Student: The target is bacterial 3-hydroxyacyl-[acyl-carrier-protein] dehydratase FabZ.

Target sequence: MLDSAAIRRTIPHRAPFLLVDQILELEPSKRILGTRDVRMDDPWLSGHFPGFPVMPGVLIVEALAQTAAVLMMYDQDMPGKFPFFAGIDKARFRRPVVPGDRLHLELTVLKQRPGSSKLQGVARVGDDVAAQAEMLAVLRQAD

Starting minibinder: MKYSEKEKKLLELLFTGNPDLEEAEEILEFFKRKAKESGDKRKYEVIIRALKAFILMLKESENR

Computed backbone of the complex, before any changes:
């Protein structure tokens, strides 16, 4: 289990671009489960877009990507490298995500090779799948 | 708080749809214009960054 401070030690993302709040479960090289509480005062929500109190699907994908990056960085001690997401397939957005929802962000490793991973991402609110996608992550030299 | 009909369609697509590459690029250009008009670059920075990342992933997937 990783709190916000541990996540910030693992990946470079910071507010307002950090979209994963904590890690509940981490199975090295296999699976990660994170959470994100969706807040009314999030900068991409109704305070900025009245009438649209919904988390955009592209931000759900970004939250999944950041959660996957935590797993990949936790697994690997490769100084100077960081995962870049170079593919998305089979993206589906199944229900709106709204303020008050808690997203569960699950990434499961489908295939792993030196320097890359293919992952299944699933975002859930309770028992409902809100979004899903297959994602390709590639470790590259961080500039 | 009022949106034009075009703006409503783009926002609906962003928030409730699954935009393809062309649609995502149109939404990105809409938000780039809004950021310029507002003079507050922080207001749209998260959405613009996420759209750019999503567009890149879509482009890379089409090339495989």

Tutor: Every structure and outcome here comes from computer prediction, and none is measured.

Student: Before I order binder change L14H, is it predicted to hurt binding?

Tutor: Yes, badly. L14, in the binder's first helix, rests against target P56, and with histidine no reliable placement emerges. A polar ring probably suits that nonpolar spot poorly. The starting sequence remains the working design.

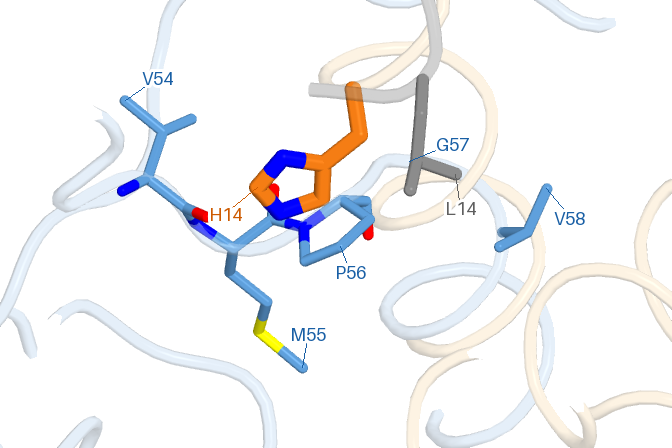
L14H overlaid on the earlier pose near target P56 and V58, with the old side chain gray, the new orange and target residues blue. Each close-up shows one of several predicted models, with close polar atoms joined by dashes; a bond that most other predictions lack is treated as absent in the text.

Student: Is predicted binding better with R42F and V46K?

Tutor: No, far worse, with an uncertain pose. Binder R42 has no stable contact, but V46, in the third helix, nestles among target P16, F17, W44 and L59. Burying lysine's charge there is the likelier problem, though neither change appears alone.

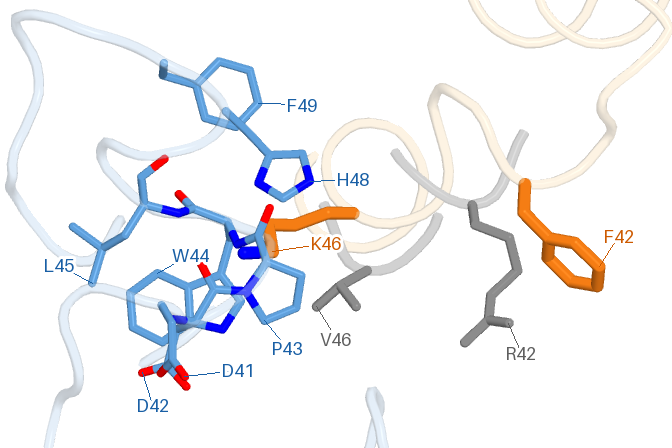
V46K and R42F overlaid on the earlier pose near target P43, W44 and H48.

Student: Assume V46I and M57F were introduced. Is binding predicted to drop?

Tutor: Yes, sharply, and the binder cannot be placed with confidence. Its M57 lies against target F85, I88 and M135. Both replacements are hydrophobic but bulkier, so either might crowd its site.

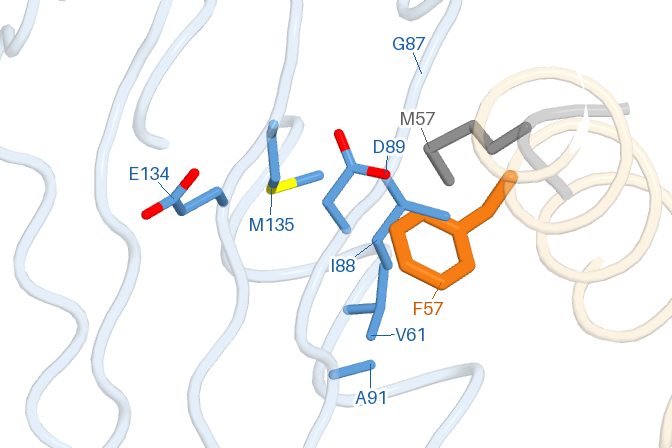
M57F overlaid on the earlier pose near target G87, I88 and M135.

Student: Would L14R with F31M hurt predicted binding?

Tutor: Yes, it suffers, and the pose is again doubtful. Binder F31, in the second helix, touches target F49, while arginine would bring charge to L14's place beside target P56. That may be the trouble, but the effects are entangled.

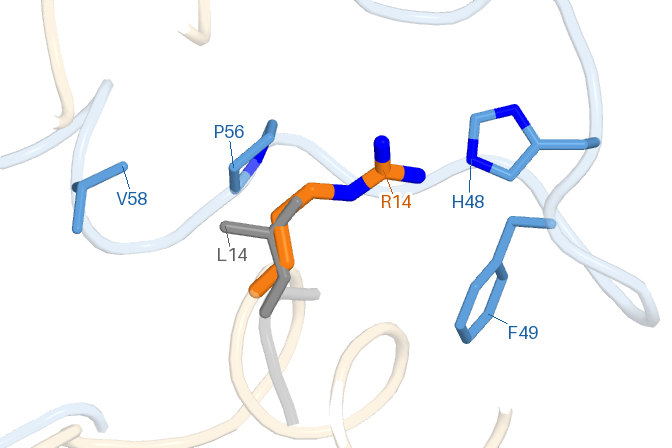
L14R with target F49, P56 and V58.

Student: Does the modelled binder do better with Y44F?

Tutor: Yes, far better, and this candidate becomes the working design. Without its hydroxyl, the ring shifts from target F49 to H48. Binder Y3 gains a hydrogen bond to that histidine's backbone, and L14 and F15 reach target V58 and P96, although binder N18 loses its contacts. Shedding a polar group may let the helices seat more snugly.

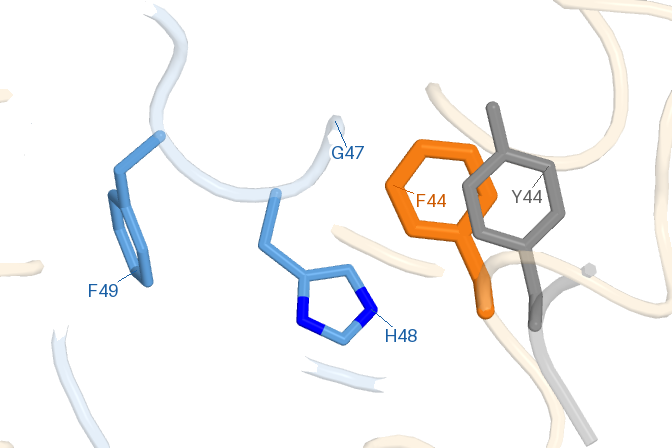
Y44F with target G47, H48 and F49.

Student: Suppose we add A53H and E60L. Is binding predicted to drop?

Tutor: No, it is predicted to rise, so both are kept. Binder A53 only grazes target E62, whereas histidine hydrogen-bonds to it and meets target F85. Leucine keeps E60's contact with target A86 and adds F84, a natural partner for a greasy side chain. Either or both could be responsible.

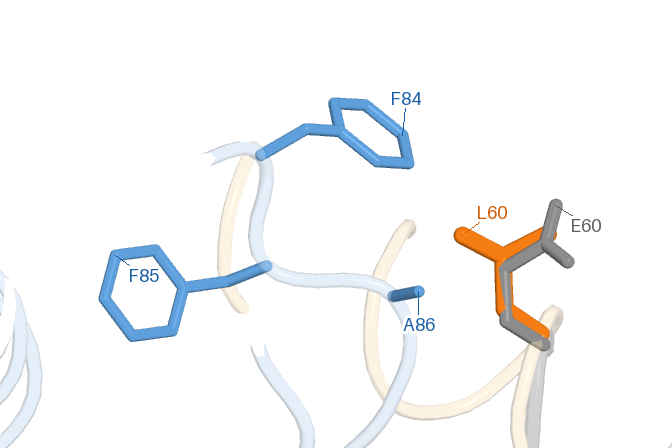
E60L with target F84, F85 and A86.

Student: Are K43S and F54M expected to hurt binding?

Tutor: Yes, greatly. Serine keeps the backbone hydrogen bond to target H48 but loses lysine's contact with G47. Binder F54 spans target V58, V61, I88, A91 and F93, while methionine reaches only V58 and F93. That hydrophobic hollow may need a broad ring.

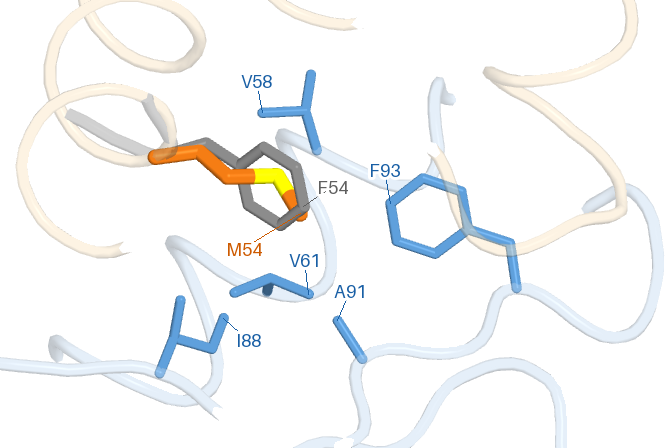
F54M with target V58, V61, I88, A91 and F93.

Student: Is predicted binding better with Y3F and E45Y?

Tutor: No, about the same, so neither is adopted. Binder position 3 trades its hydrogen bond to target H48 and its contact with P50 for contact with F49. Tyrosine at binder 45 settles against target P16, which glutamate only brushes. Gains and losses may cancel.

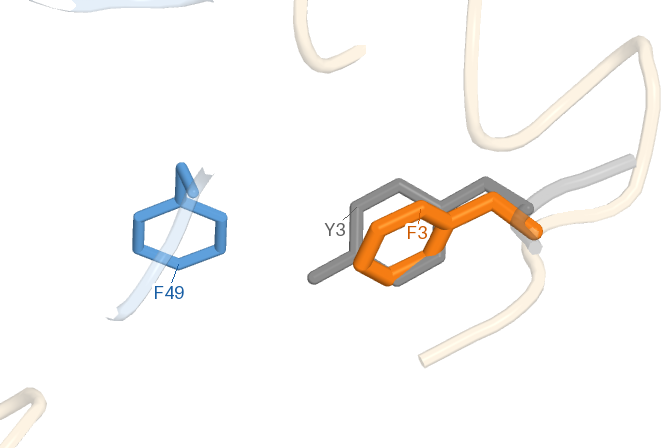
Y3F beside target F49, with the old binder overlaid on the new pose.

Student: Assume Y3Q and F54D. Is binding predicted to fall?

Tutor: Yes, steeply, with no dependable pose. Glutamine replaces the ring beside target P50, and aspartate would put a small, charged group in binder F54's hydrophobic hollow. The latter looks costlier, though that is an inference.

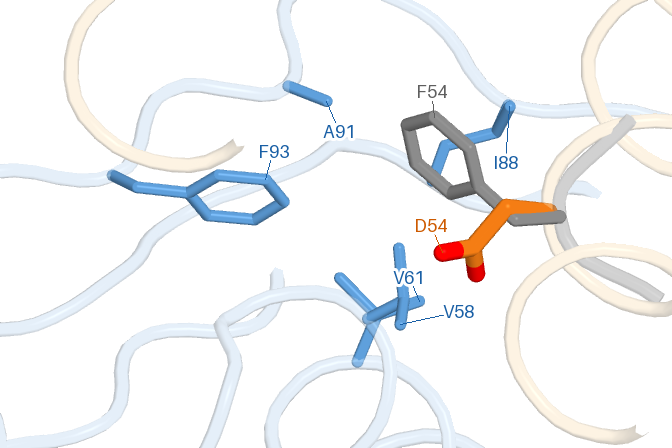
F54D overlaid on the earlier pose near target V58, I88 and F93.

Student: Before I order I47E with M57L, is that predicted to hurt?

Tutor: Yes, severely, and the placement is unreliable. Binder I47 sits against target H48, F49 and P56, where glutamate would probably be poorly hydrated. Leucine might also fit worse than flexible methionine along target F85, G87 and I88.

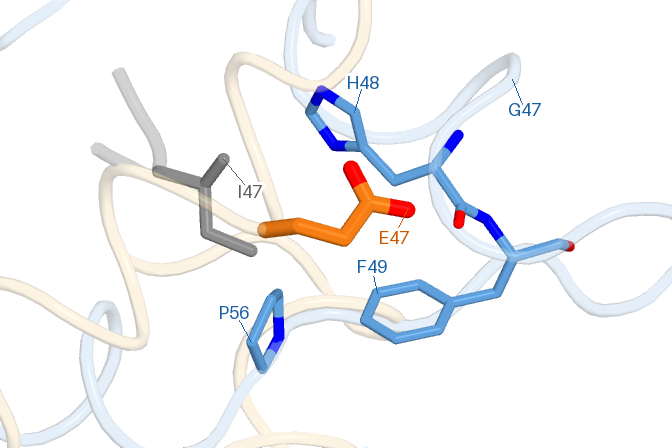
I47E overlaid on the earlier pose near target H48, F49 and P56.

Student: Do F54H and R64Q improve predicted binding?

Tutor: No, it is far worse. Of the target residues around binder F54, histidine retains only V58, suggesting that a smaller, polar ring cannot substitute. Glutamine at the binder's end gives up just a faint touch on target L136.

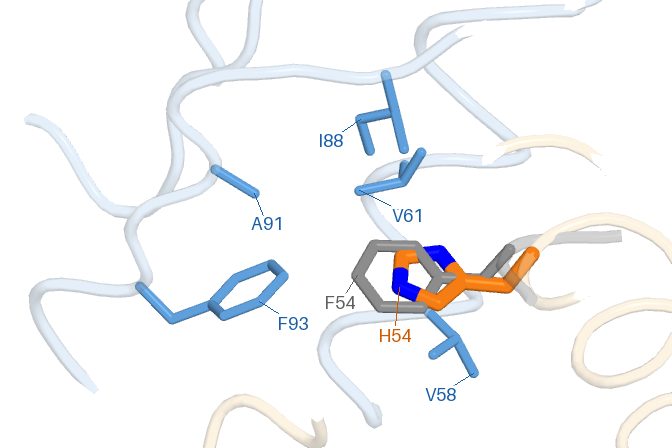
F54H with target V58, V61, I88, A91 and F93.

Student: With H53Y and S61N, is binding predicted to drop?

Tutor: Yes, by a lot. Tyrosine reaches target F84 and hydrogen-bonds to the F85 backbone, but forfeits the bond to E62. Asparagine preserves serine's bond to the target I88 backbone and also presses against that residue. Losing E62 may matter, but the contacts don't clearly explain so large a fall.

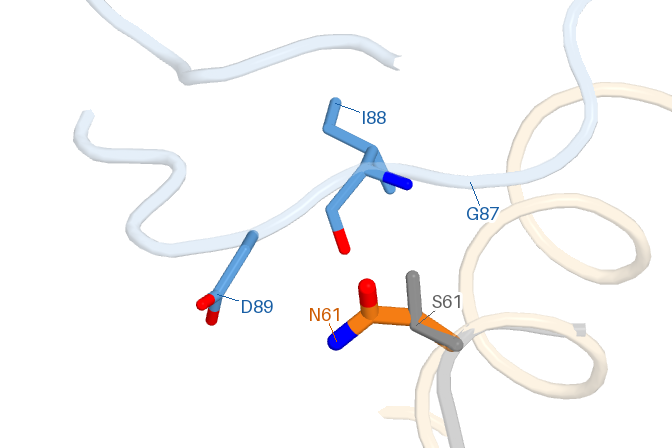
S61N with target G87, I88 and D89.

Student: Would L14I and F15L hurt predicted binding?

Tutor: No, they are essentially neutral, and the working design stands. Isoleucine keeps target F49 and P56 and adds F93. Leucine at binder 15 holds target F49, F52 and V54 but loses P56, P96 and a backbone bond to R95. This patch seems to tolerate some hydrophobic exchange.

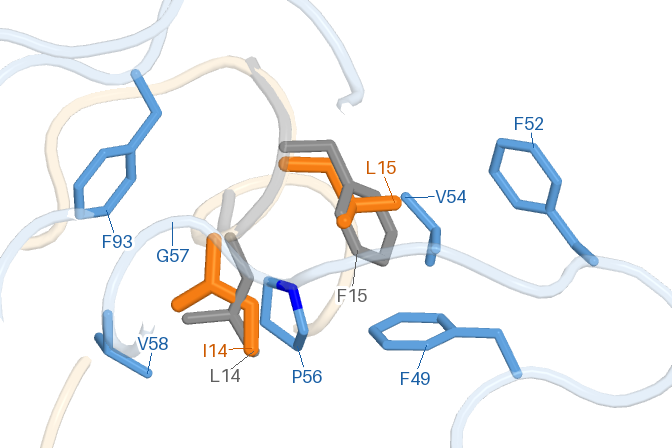
F15L and L14I with target F49, F52, V54, P56 and F93.

Student: Is predicted binding better with F31M and S38T?

Tutor: Yes, better, and both join the working design. Methionine stays on target F49 but lets go of H48. Threonine now touches that histidine, where serine had no lasting contact, and binder D40 hydrogen-bonds to it. Binder E12 also meets target F52. The rearrangement around H48 may explain the gain, and suggests that L14R was the culprit when paired with F31M earlier.

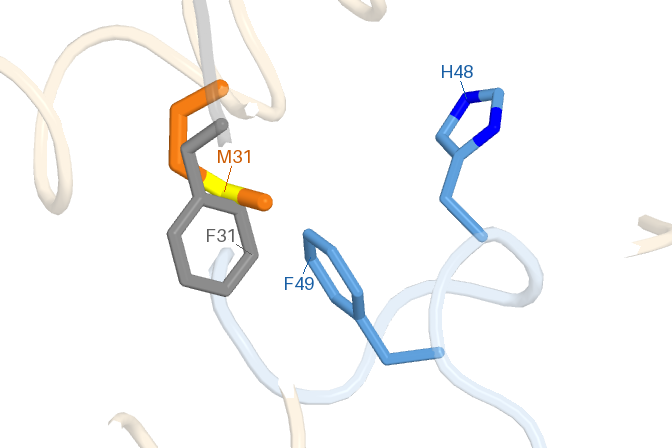
F31M with target H48 and F49.

Student: Assume E45L and M57I. Is binding predicted to drop?

Tutor: Yes, it declines. Leucine loses glutamate's light touch on target P16, while isoleucine keeps methionine's partners, target F85, G87 and I88. Elsewhere, binder P19 loses target F93, N18's hydrogen bond moves from target F93 to A91, and binder A50 leaves target V58. A small shift in seating may be responsible.

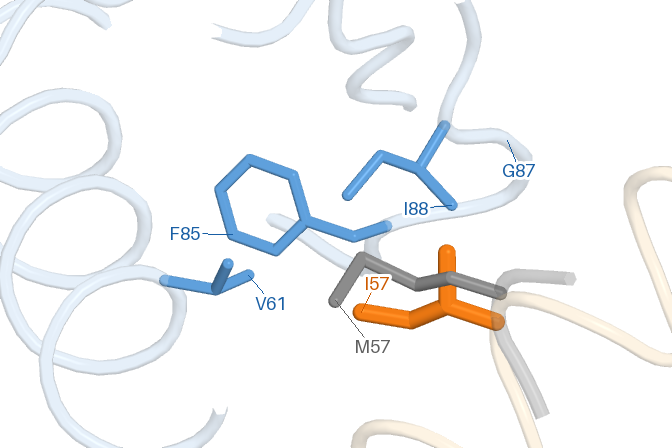
M57I with target F85, G87 and I88.

Student: Are E12I and I47F predicted to hurt binding?

Tutor: Yes, it weakens. Isoleucine at binder 12 loses target F52. Phenylalanine at binder 47 meets target P56 and V58 instead of W44 and F49, and binder L14 comes off P56. The larger ring may displace its neighbours.

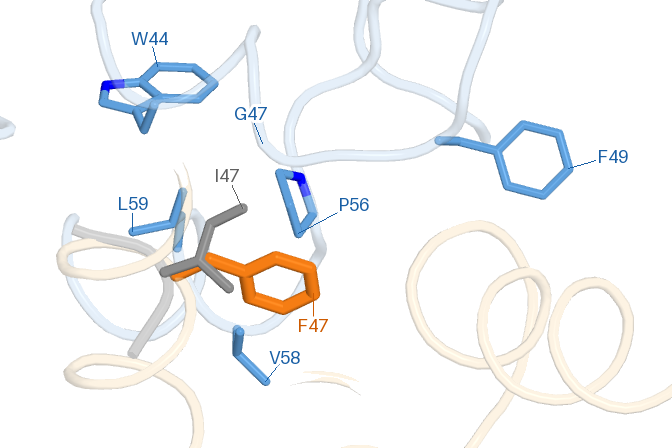
I47F with target W44, F49, P56 and V58.

Student: Does the modelled binder do better with N18W?

Tutor: No, worse. Tryptophan, in the loop after the first helix, spreads over target V61, A91, R92 and F93 but loses asparagine's hydrogen bond to the F93 backbone. Binder P19 and F54 also lose contact with F93, so the added bulk seems to cost existing interactions.

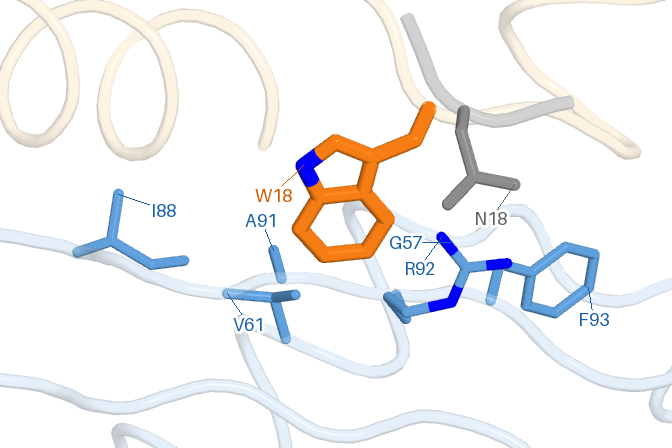
N18W with target V61, A91, R92 and F93.

Student: Which design is best overall?

Tutor: The one carrying Y44F, A53H, E60L, F31M and S38T. It is predicted to bind far better than the start, with a confidently modelled interface.

Its sequence: MKYSEKEKKLLELLFTGNPDLEEAEEILEFMKRKAKETGDKRKFEVIIRALKHFILMLKLSENR

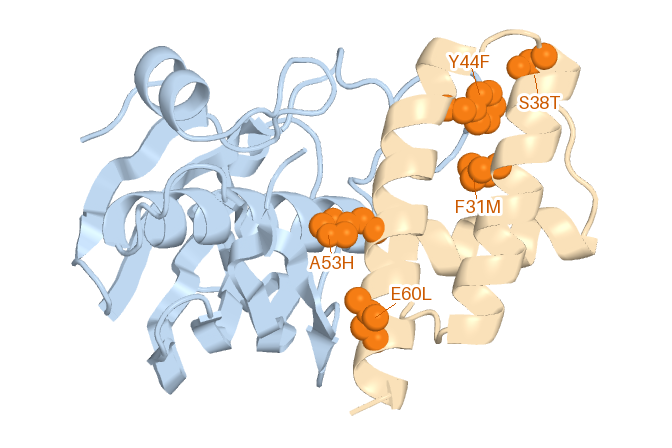
The final complex, with the target pale blue, the binder pale orange and side chains that differ from the start as orange spheres.

Student: What does this target want from a binder?

Tutor: The predictions favor a closely fitted hydrophobic face. Binder F54 fills the hollow around target V58, V61, I88 and F93, V46 sits by target F17 and W44, I47 by W44 and F49, and M57 along F85 and I88. Every candidate altering these binder positions fares worse, though always with two changes at once. Binder 14 and 15 suit nonpolar side chains, and 44 favors phenylalanine over tyrosine beside target H48 and F49.

Around that core, the best design hydrogen-bonds through Y3 and D40 to target H48, H53 to E62, N18 to the F93 backbone and S61 to the I88 backbone, and its R64 pairs with target D89. The paired gains also favor H53 with L60 near target F85 and A86, and M31 with T38 near target F49 and H48.

The predictions argue against charged or polar groups at binder 14, 46, 47 and 54, and against extra bulk at 18 and probably 47, even where it makes new contacts.